# Design review: a nanobody against probable monothiol glutaredoxin 2

The starting design is a 117-residue nanobody that sits over a loop of probable monothiol glutaredoxin 2 and reaches the neighbouring helices and strand. All structures and outcomes here are computed, from predicted complexes assessed at their interface, and none is measured.

Target sequence: MLENKNFKFIENEIKNNKVVLFMKGIKKSPACGFSGTVVAILNKLGVEFRDINVLFDAELREDLKKFSDWPTFPQLYINGELVGGCDIARELYQSGELEKMLKAYTR

Starting nanobody: QLQLVESGGGLVQAGGSMRLSCAASGSLLKYVVGWHRQAPGKQRELVAAIVLGFPSGDDSVKGRFTISRDNTKNTVYLQMNSLKVEDTAVYYCARPYSRGGLRNKYWGQGTQVTVSS

Predicted structure:
Amino acid sequence: MLENKNFKFIENEIKNNKVVLFMKGIKKSPACGFSGTVVAILNKLGVEFRDINVLFDAELREDLKKFSDWPTFPQLYINGELVGGCDIARELYQSGELEKMLKAYTR
Amino acid sequence: QLQLVESGGGLVQAGGSMRLSCAASGSLLKYVVGWHRQAPGKQRELVAAIVLGFPSGDDSVKGRFTISRDNTKNTVYLQMNSLKVEDTAVYYCARPYSRGGLRNKYWGQGTQVTVSS
Repeated sequence: MLENKNFKFIENEIKNNKVVLFMKGIKKSPACGFSGTVVAILNKLGVEFRDINVLFDAELREDLKKFSDWPTFPQLYINGELVGGCDIARELYQSGELEKMLKAYTR
Repeated sequence: QLQLVESGGGLVQAGGSMRLSCAASGSLLKYVVGWHRQAPGKQRELVAAIVLGFPSGDDSVKGRFTISRDNTKNTVYLQMNSLKVEDTAVYYCARPYSRGGLRNKYWGQGTQVTVSS
């Protein structure tokens, strides 16, 4: 089977970084409100995370959908597992569950 | 081995509605479950997904399709409204093998949806 370079990239990023956010824009300048919301949540919790801008890479966006079966952005990964998008991250934050999941990754 | 069985397909007039079911022999709860479709001569494409209780739909169906689940059954549903002839396809549900290895998926056998004008 021919290995997709974006699948290798995605796998490496989520393996090598405990928290990864595939987003529109970058963490210092989010390009949409959904991405900005997740960045704000992670910053509030003091979590170090790898941000990957998908805004100008249509091939990466489509490959991420194929990789995760999640059709929208942002996509938040913790310990190599897809948590979901903005709505899920916000709900888990409001309940305190996200902080518990991330406790090992705060400074 | 997890078994996924789609059902509910058939023939429907354009503008109509149809609900597909994906029944699983094991738990779907914490996994991303996706509905995909494959039209003749086209590649399989994701149309909607759900993890836990949070659905998301692909832009290709523009909010006409709603994915949901019954937590008391290992079953995920796809409600399709305002159906168009271009929605004609075999519809498949899928769940990954593990929550951390998302490329490898269990697939169902598919259910045919045919939308006539």

Numbering is sequential along each chain and follows no antibody scheme.

The target loop presents Asp69, Trp70, Pro71 and Thr72. Binder Val32, His36, Leu46 and Lys105 gather around Asp69, while binder Leu46, Ala49, Val51 and Ser56 cover Trp70. Phe54 of CDR2 lies against target Asp87, Ile88 and Glu91. CDR3 rests Leu102 on target Phe67 and Ser68 and extends Arg99 and Arg103 to target glutamates.

## CDR3 and the cover over the target loop

Round 1 changes glycine 34 to tyrosine, leucine 102 to phenylalanine and arginine 103 to tyrosine. With these replacements, predicted binding comes out far weaker than for the baseline, the best design so far. No reliable pose emerges. Tyrosine cannot reproduce Arg103's salt bridges to target Glu3 and Glu11, though added bulk at the other positions may also matter.

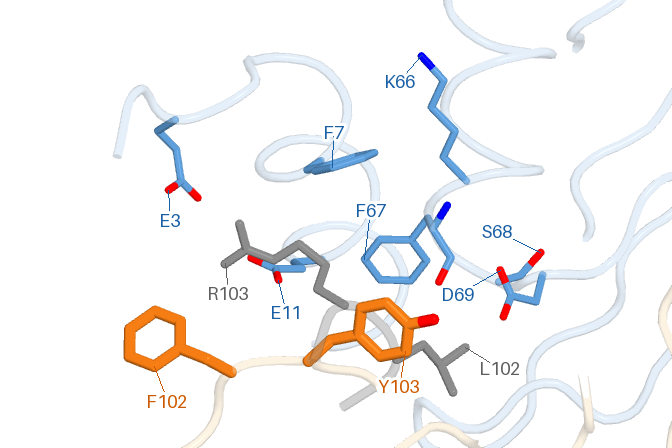
Arginine 103 to tyrosine and leucine 102 to phenylalanine, overlaid on the baseline pose near target Glu3, Glu11 and Phe67, with old side chains gray, new ones orange and target residues blue. The close-ups each come from a single predicted structure, whose polar contacts are dashed; the text follows the consensus of the predictions, so the two can differ.

Carrying glycine 57 to alanine and leucine 102 to phenylalanine in round 2, the nanobody is predicted to be a weaker binder than the baseline. Its placement is uncertain. Gly57 only grazes target Pro71 and Thr72, but alanine may restrict the backbone, or phenylalanine may fit poorly against target Phe67 and Ser68.

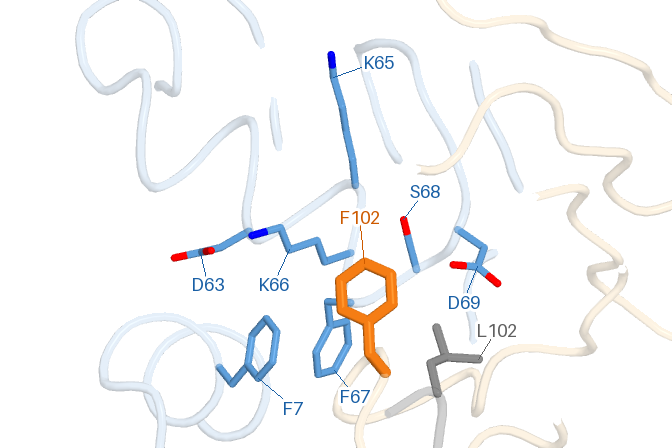
Leucine 102 to phenylalanine, overlaid on the baseline pose beside target Phe67 and Ser68.

Round 3 changes valine 32 to tyrosine, isoleucine 50 to valine and serine 56 to valine. Per the model, this probably impairs recognition severely, and no dependable pose results. Valine lacks the hydroxyl that links Ser56 to target Thr72, and tyrosine could crowd target Asp69. Ile50 has little contact to lose.

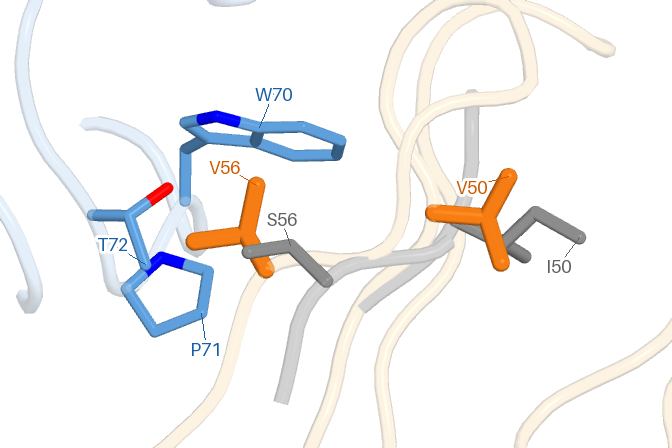
Serine 56 to valine and isoleucine 50 to valine, overlaid on the baseline pose at target Trp70, Pro71 and Thr72.

Following alanine 49 to lysine and leucine 102 to aspartate in round 4, the complex shows greatly impaired predicted binding. Its geometry is unresolved. Both replacements put charge where nonpolar side chains meet target rings, Trp70 and Phe67 respectively, and burying that charge is plausibly costly.

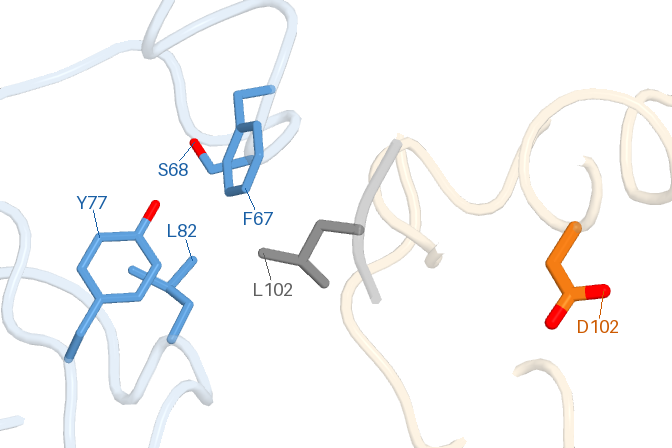
Leucine 102 to aspartate, overlaid on the baseline pose near target Phe67 and Ser68.

In round 5, the computed outcome for phenylalanine 54 to leucine, arginine 99 to asparagine and arginine 103 to isoleucine is a large loss against the baseline. The variant cannot be placed reliably. It gives up the ring against target Ile88 and the charges paired with target Glu81, Glu3 and Glu11, any of which could contribute.

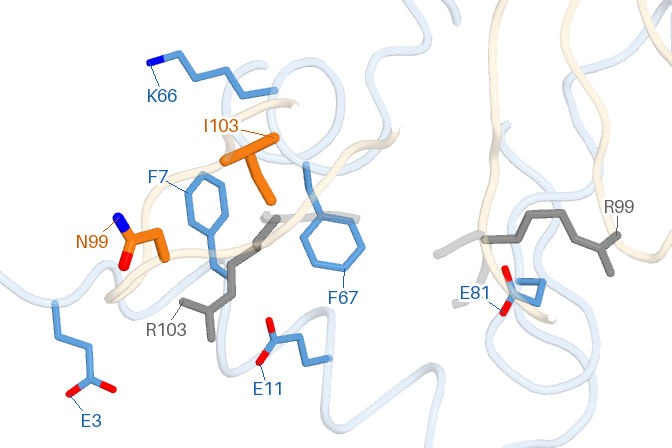
Arginine 103 to isoleucine and arginine 99 to asparagine, with target Glu3, Glu11 and Glu81.

## CDR2 and the interface rim

With leucine 29 to serine and glycine 57 to tyrosine in round 6, predicted binding comes out stronger than for the baseline. Position 29 makes no lasting contact before or after, and Tyr57 merely brushes target Pro71 and Thr72, as glycine does. Binder Lys105 gains a hydrogen bond to the target's Phe67 backbone, while Asp58 loses its hold on target Lys65 and Pro71, and Arg103 its salt bridge to target Glu3. These contacts do not readily explain the gain. Both replacements carry forward.

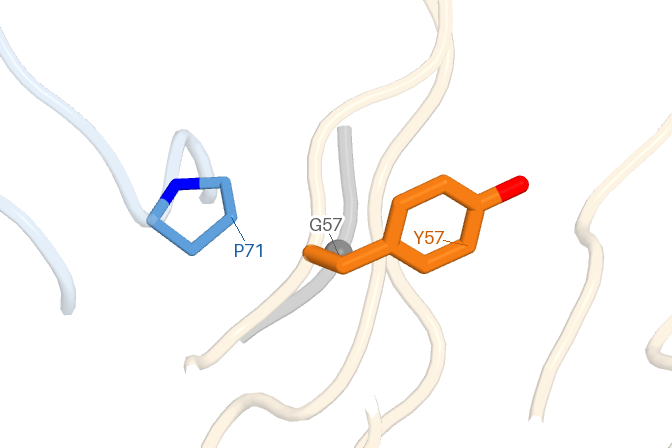
Glycine 57 to tyrosine beside target Pro71.

Carrying tyrosine 57 to glutamine and glycine 100 to phenylalanine in round 7, the nanobody is expected to bind far more weakly than the new baseline. The model settles on no pose. Both original residues touch the target only lightly, so the cause is unclear, though a phenyl ring may suit the surface around target Glu81 poorly.

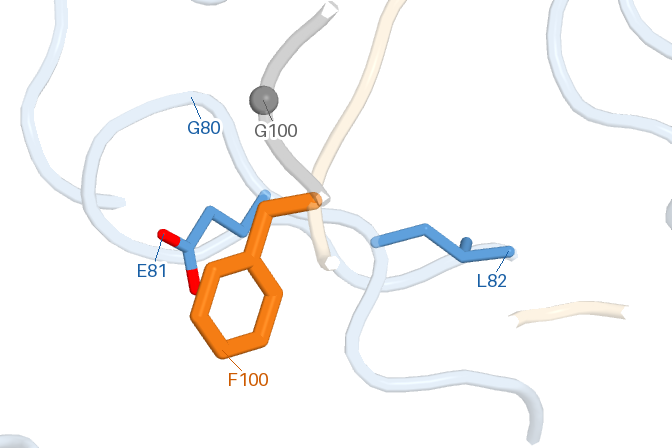
Glycine 100 to phenylalanine, overlaid on the baseline pose at target Gly80, Glu81 and Leu82.

Round 8 changes phenylalanine 54 to valine and leucine 102 to threonine. Per the model, recognition probably suffers greatly, leaving the placement uncertain. The shorter, beta-branched side chains may fail to reach target Ile88 and Phe67, respectively.

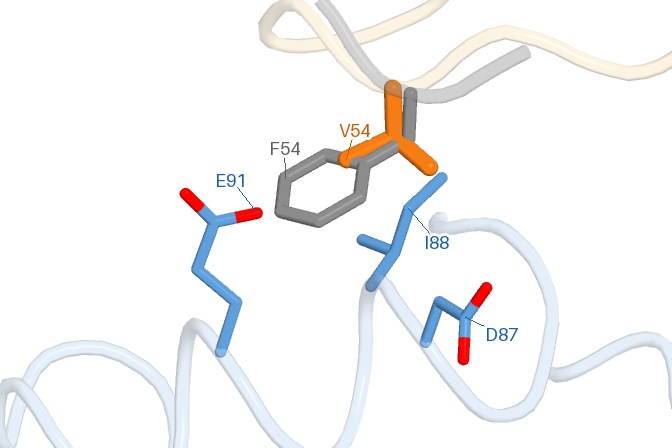
Phenylalanine 54 to valine, with target Asp87, Ile88 and Glu91.

Following valine 51 to phenylalanine, serine 56 to aspartate and aspartate 58 to lysine in round 9, modelled binding is sharply impaired. No trustworthy pose is available. Extra bulk and charge beside target Trp70 may disturb packing, and binder Lys58 could repel target Lys65.

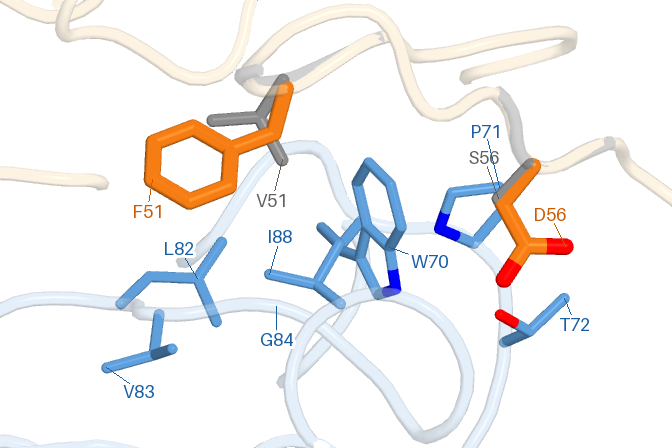
Serine 56 to aspartate and valine 51 to phenylalanine, overlaid on the baseline pose around target Trp70, Thr72 and Ile88.

In round 10, the predicted outcome for glycine 34 to leucine, phenylalanine 54 to leucine and asparagine 104 to serine is a large loss. The complex is poorly defined. Leucine 34 might crowd target Asp69, and leucine 54 offers target Ile88 no flat ring. Binder Asn104 has no persistent contact to give up.

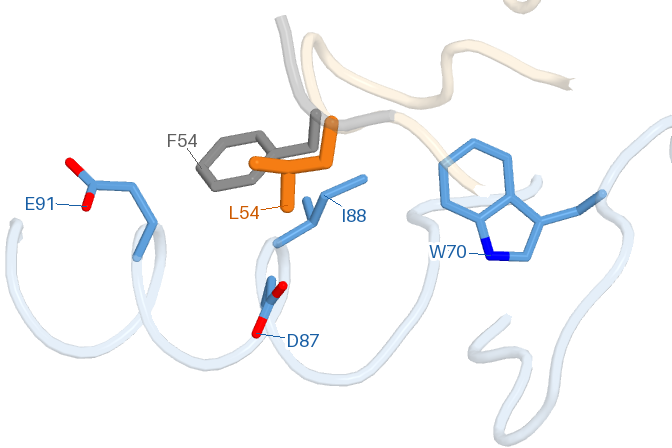
Phenylalanine 54 to leucine, overlaid on the baseline pose near target Asp87, Ile88 and Glu91.

With phenylalanine 54 to glutamine and leucine 102 to arginine in round 11, computed binding comes out far weaker than for the baseline. The pose is again unreliable. Two nonpolar side chains become polar, which probably undermines packing at target Ile88 and Phe67.

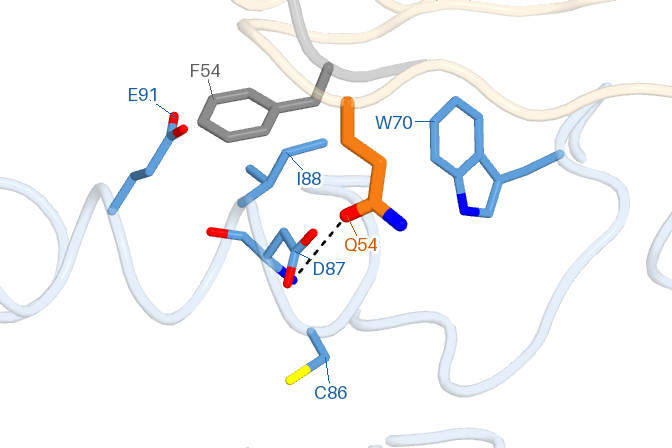
Phenylalanine 54 to glutamine, with target Trp70, Asp87, Ile88 and Glu91.

## The patch beside target Trp70

Carrying valine 51 to leucine and leucine 102 to glycine in round 12, the nanobody is predicted to be a far stronger binder than the baseline. Leu51 keeps valine's contact with target Trp70 and also reaches target Leu82 and Ile88, apparently filling a hydrophobic recess. Gly102 trades side-chain packing for a backbone-to-backbone hydrogen bond with target Phe67, while binder Arg99 loses its salt bridge to target Glu81. Neither replacement is tested alone, and both enter the baseline.

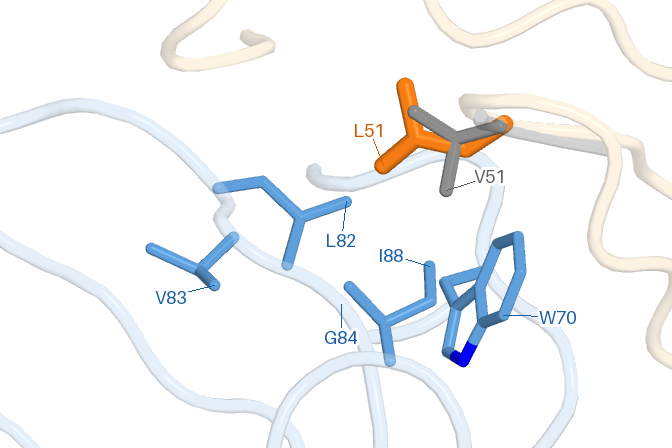
Valine 51 to leucine among target Trp70, Leu82 and Ile88.

Round 13 changes leucine 51 to isoleucine, leucine 52 to valine and phenylalanine 54 to tyrosine. Per the model, this probably impairs recognition. Tyr54 keeps the ring's contacts, but Ile51 misses target Leu82 and Val52 loses a faint touch on target Ile88. Binder Val32, His36 and Leu46 also lose contacts with target Trp70, Asp69 and Lys65, respectively, suggesting a looser seat.

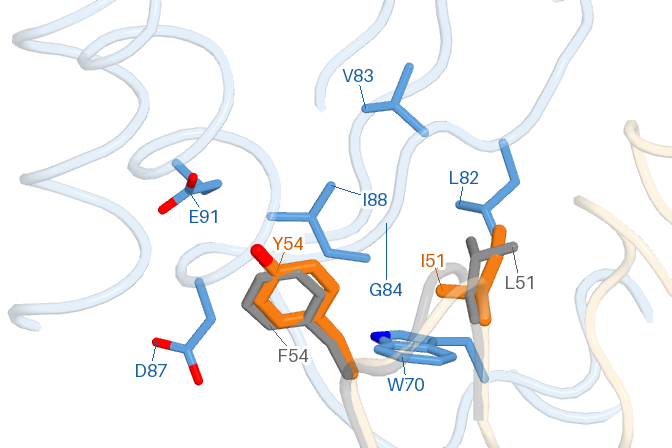
Leucine 51 to isoleucine and phenylalanine 54 to tyrosine, with target Trp70, Leu82, Ile88 and Glu91.

Following leucine 51 to isoleucine and arginine 99 to tryptophan in round 14, the complex shows greatly impaired predicted binding. Ile51 retains leucine's partners and Trp99 still lies against target Glu81, although binder Val32 leaves target Trp70. So modest a change hardly explains the drop. Removing positive charge near Glu81 may contribute.

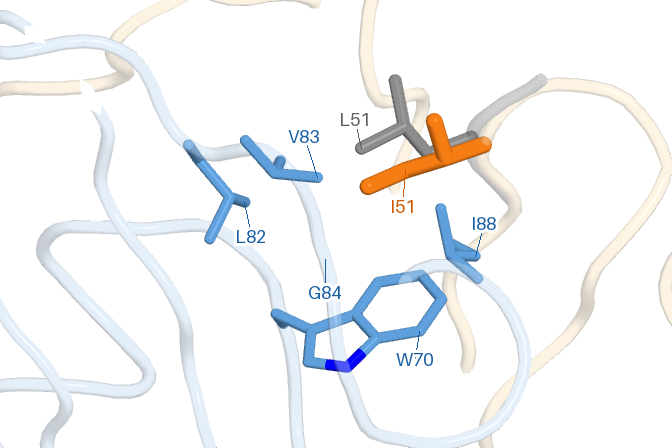
Leucine 51 to isoleucine, with target Trp70, Leu82 and Ile88.

## CDR3 and the target's acidic residues

In round 15, the computed outcome for glycine 101 to tryptophan and arginine 103 to tryptophan is a loss. Trp101 reaches target Lys15 and Gly80, Trp103 adds target Phe67 to its contact with Phe7, and binder Arg99 regains its salt bridge. However, Gly102 loses its backbone hydrogen bond to target Phe67, so the large rings may gain packing at the expense of the loop's fit.

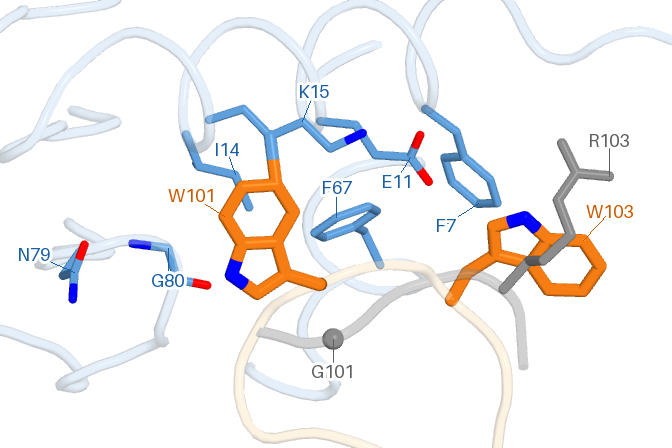
Arginine 103 to tryptophan and glycine 101 to tryptophan, with target Phe7, Lys15, Phe67 and Gly80.

With glycine 100 to arginine, glycine 101 to aspartate and glycine 102 to leucine in round 16, predicted binding comes out stronger than for the baseline. Where glycine only skims the surface, Arg100 hydrogen-bonds to the target's Asn79 backbone and lies along target Glu81, forming a salt bridge. Asp101 has no stable partner, and Leu102 exchanges the backbone hydrogen bond for renewed packing against target Phe67 and Ser68. Binder Arg99 also pairs with Glu81, and Arg103 gains contact with Phe67. Better charge matching plausibly helps, and all three replacements carry forward.

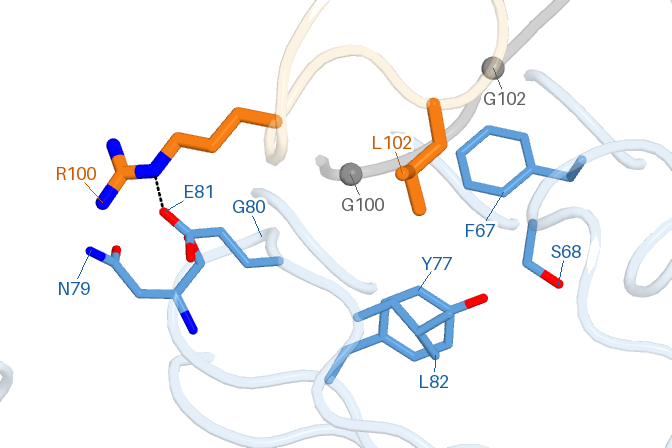
Glycine 100 to arginine and glycine 102 to leucine, with target Phe67, Ser68, Asn79 and Glu81.

Carrying serine 56 to valine and arginine 103 to methionine in round 17, the nanobody is expected to be a weaker binder than the baseline. Both positions keep their packing partners, but the hydrogen bond to target Thr72 and the salt bridges to target Glu3 and Glu11 disappear. Shape alone seems insufficient at one or both sites.

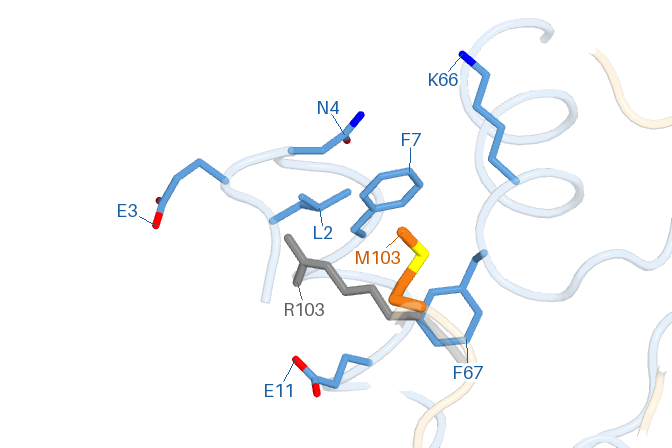
Arginine 103 to methionine, with target Glu3, Phe7, Glu11 and Phe67.

Round 18 changes serine 56 to aspartate and lysine 105 to leucine. Per the model, this probably impairs recognition severely. Asp56 keeps the hydrogen bond to target Thr72 and adds one to Trp70. Leu105, however, forfeits lysine's salt bridge to target Asp69 and its hydrogen bonds to the target backbone at Lys66 and Phe67, and binder Arg103 parts from target Glu3. The missing amine is a likely cause, though partly burying Asp56 could also be costly.

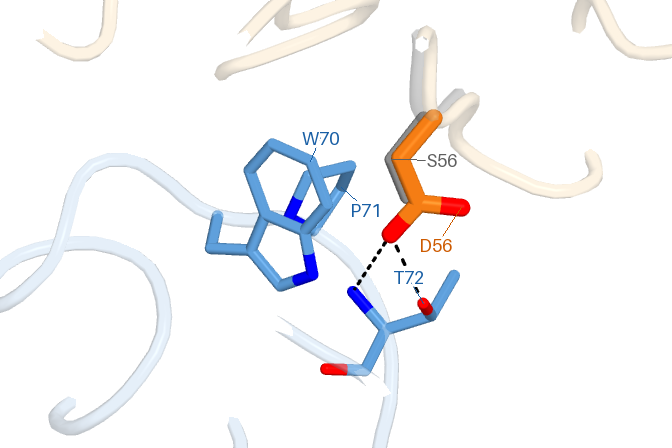
Serine 56 to aspartate at target Trp70, Pro71 and Thr72.

## The whole interface

The best design is that of round 16, predicted to bind far better than the start. It carries leucine 29 to serine, valine 51 to leucine, glycine 57 to tyrosine, glycine 100 to arginine and glycine 101 to aspartate.

Final nanobody: QLQLVESGGGLVQAGGSMRLSCAASGSLSKYVVGWHRQAPGKQRELVAAILLGFPSYDDSVKGRFTISRDNTKNTVYLQMNSLKVEDTAVYYCARPYSRRDLRNKYWGQGTQVTVSS

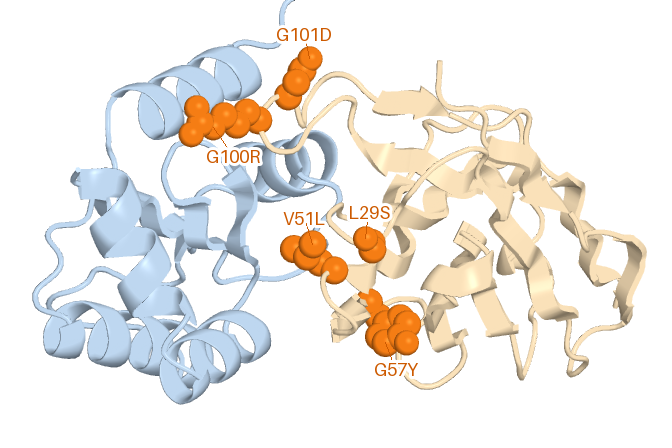
The final complex, with the target pale blue, the binder pale orange and side chains that differ from the start as orange spheres.

The predictions favor a close, mostly nonpolar cover over target Trp70 and Ile88, built from binder Val32, Leu46, a small Ala49, Leu51 and an aromatic Phe54. They favor polar partners alongside it: Ser56 for target Thr72, and His36 and Lys105 for target Asp69. In CDR3, they favor arginines at 99 and 100 facing target Glu81, and at 103 facing target Glu3 and Glu11. Binder position 102 can meet target Phe67 through either leucine packing or a glycine backbone.

The predictions argue against bulk at binder positions 32 and 34, charge at 49, 56 or 102, isoleucine or phenylalanine at 51, replacing Phe54, and stripping positive charge from CDR3. Because every round combines replacements, each of these preferences remains an inference.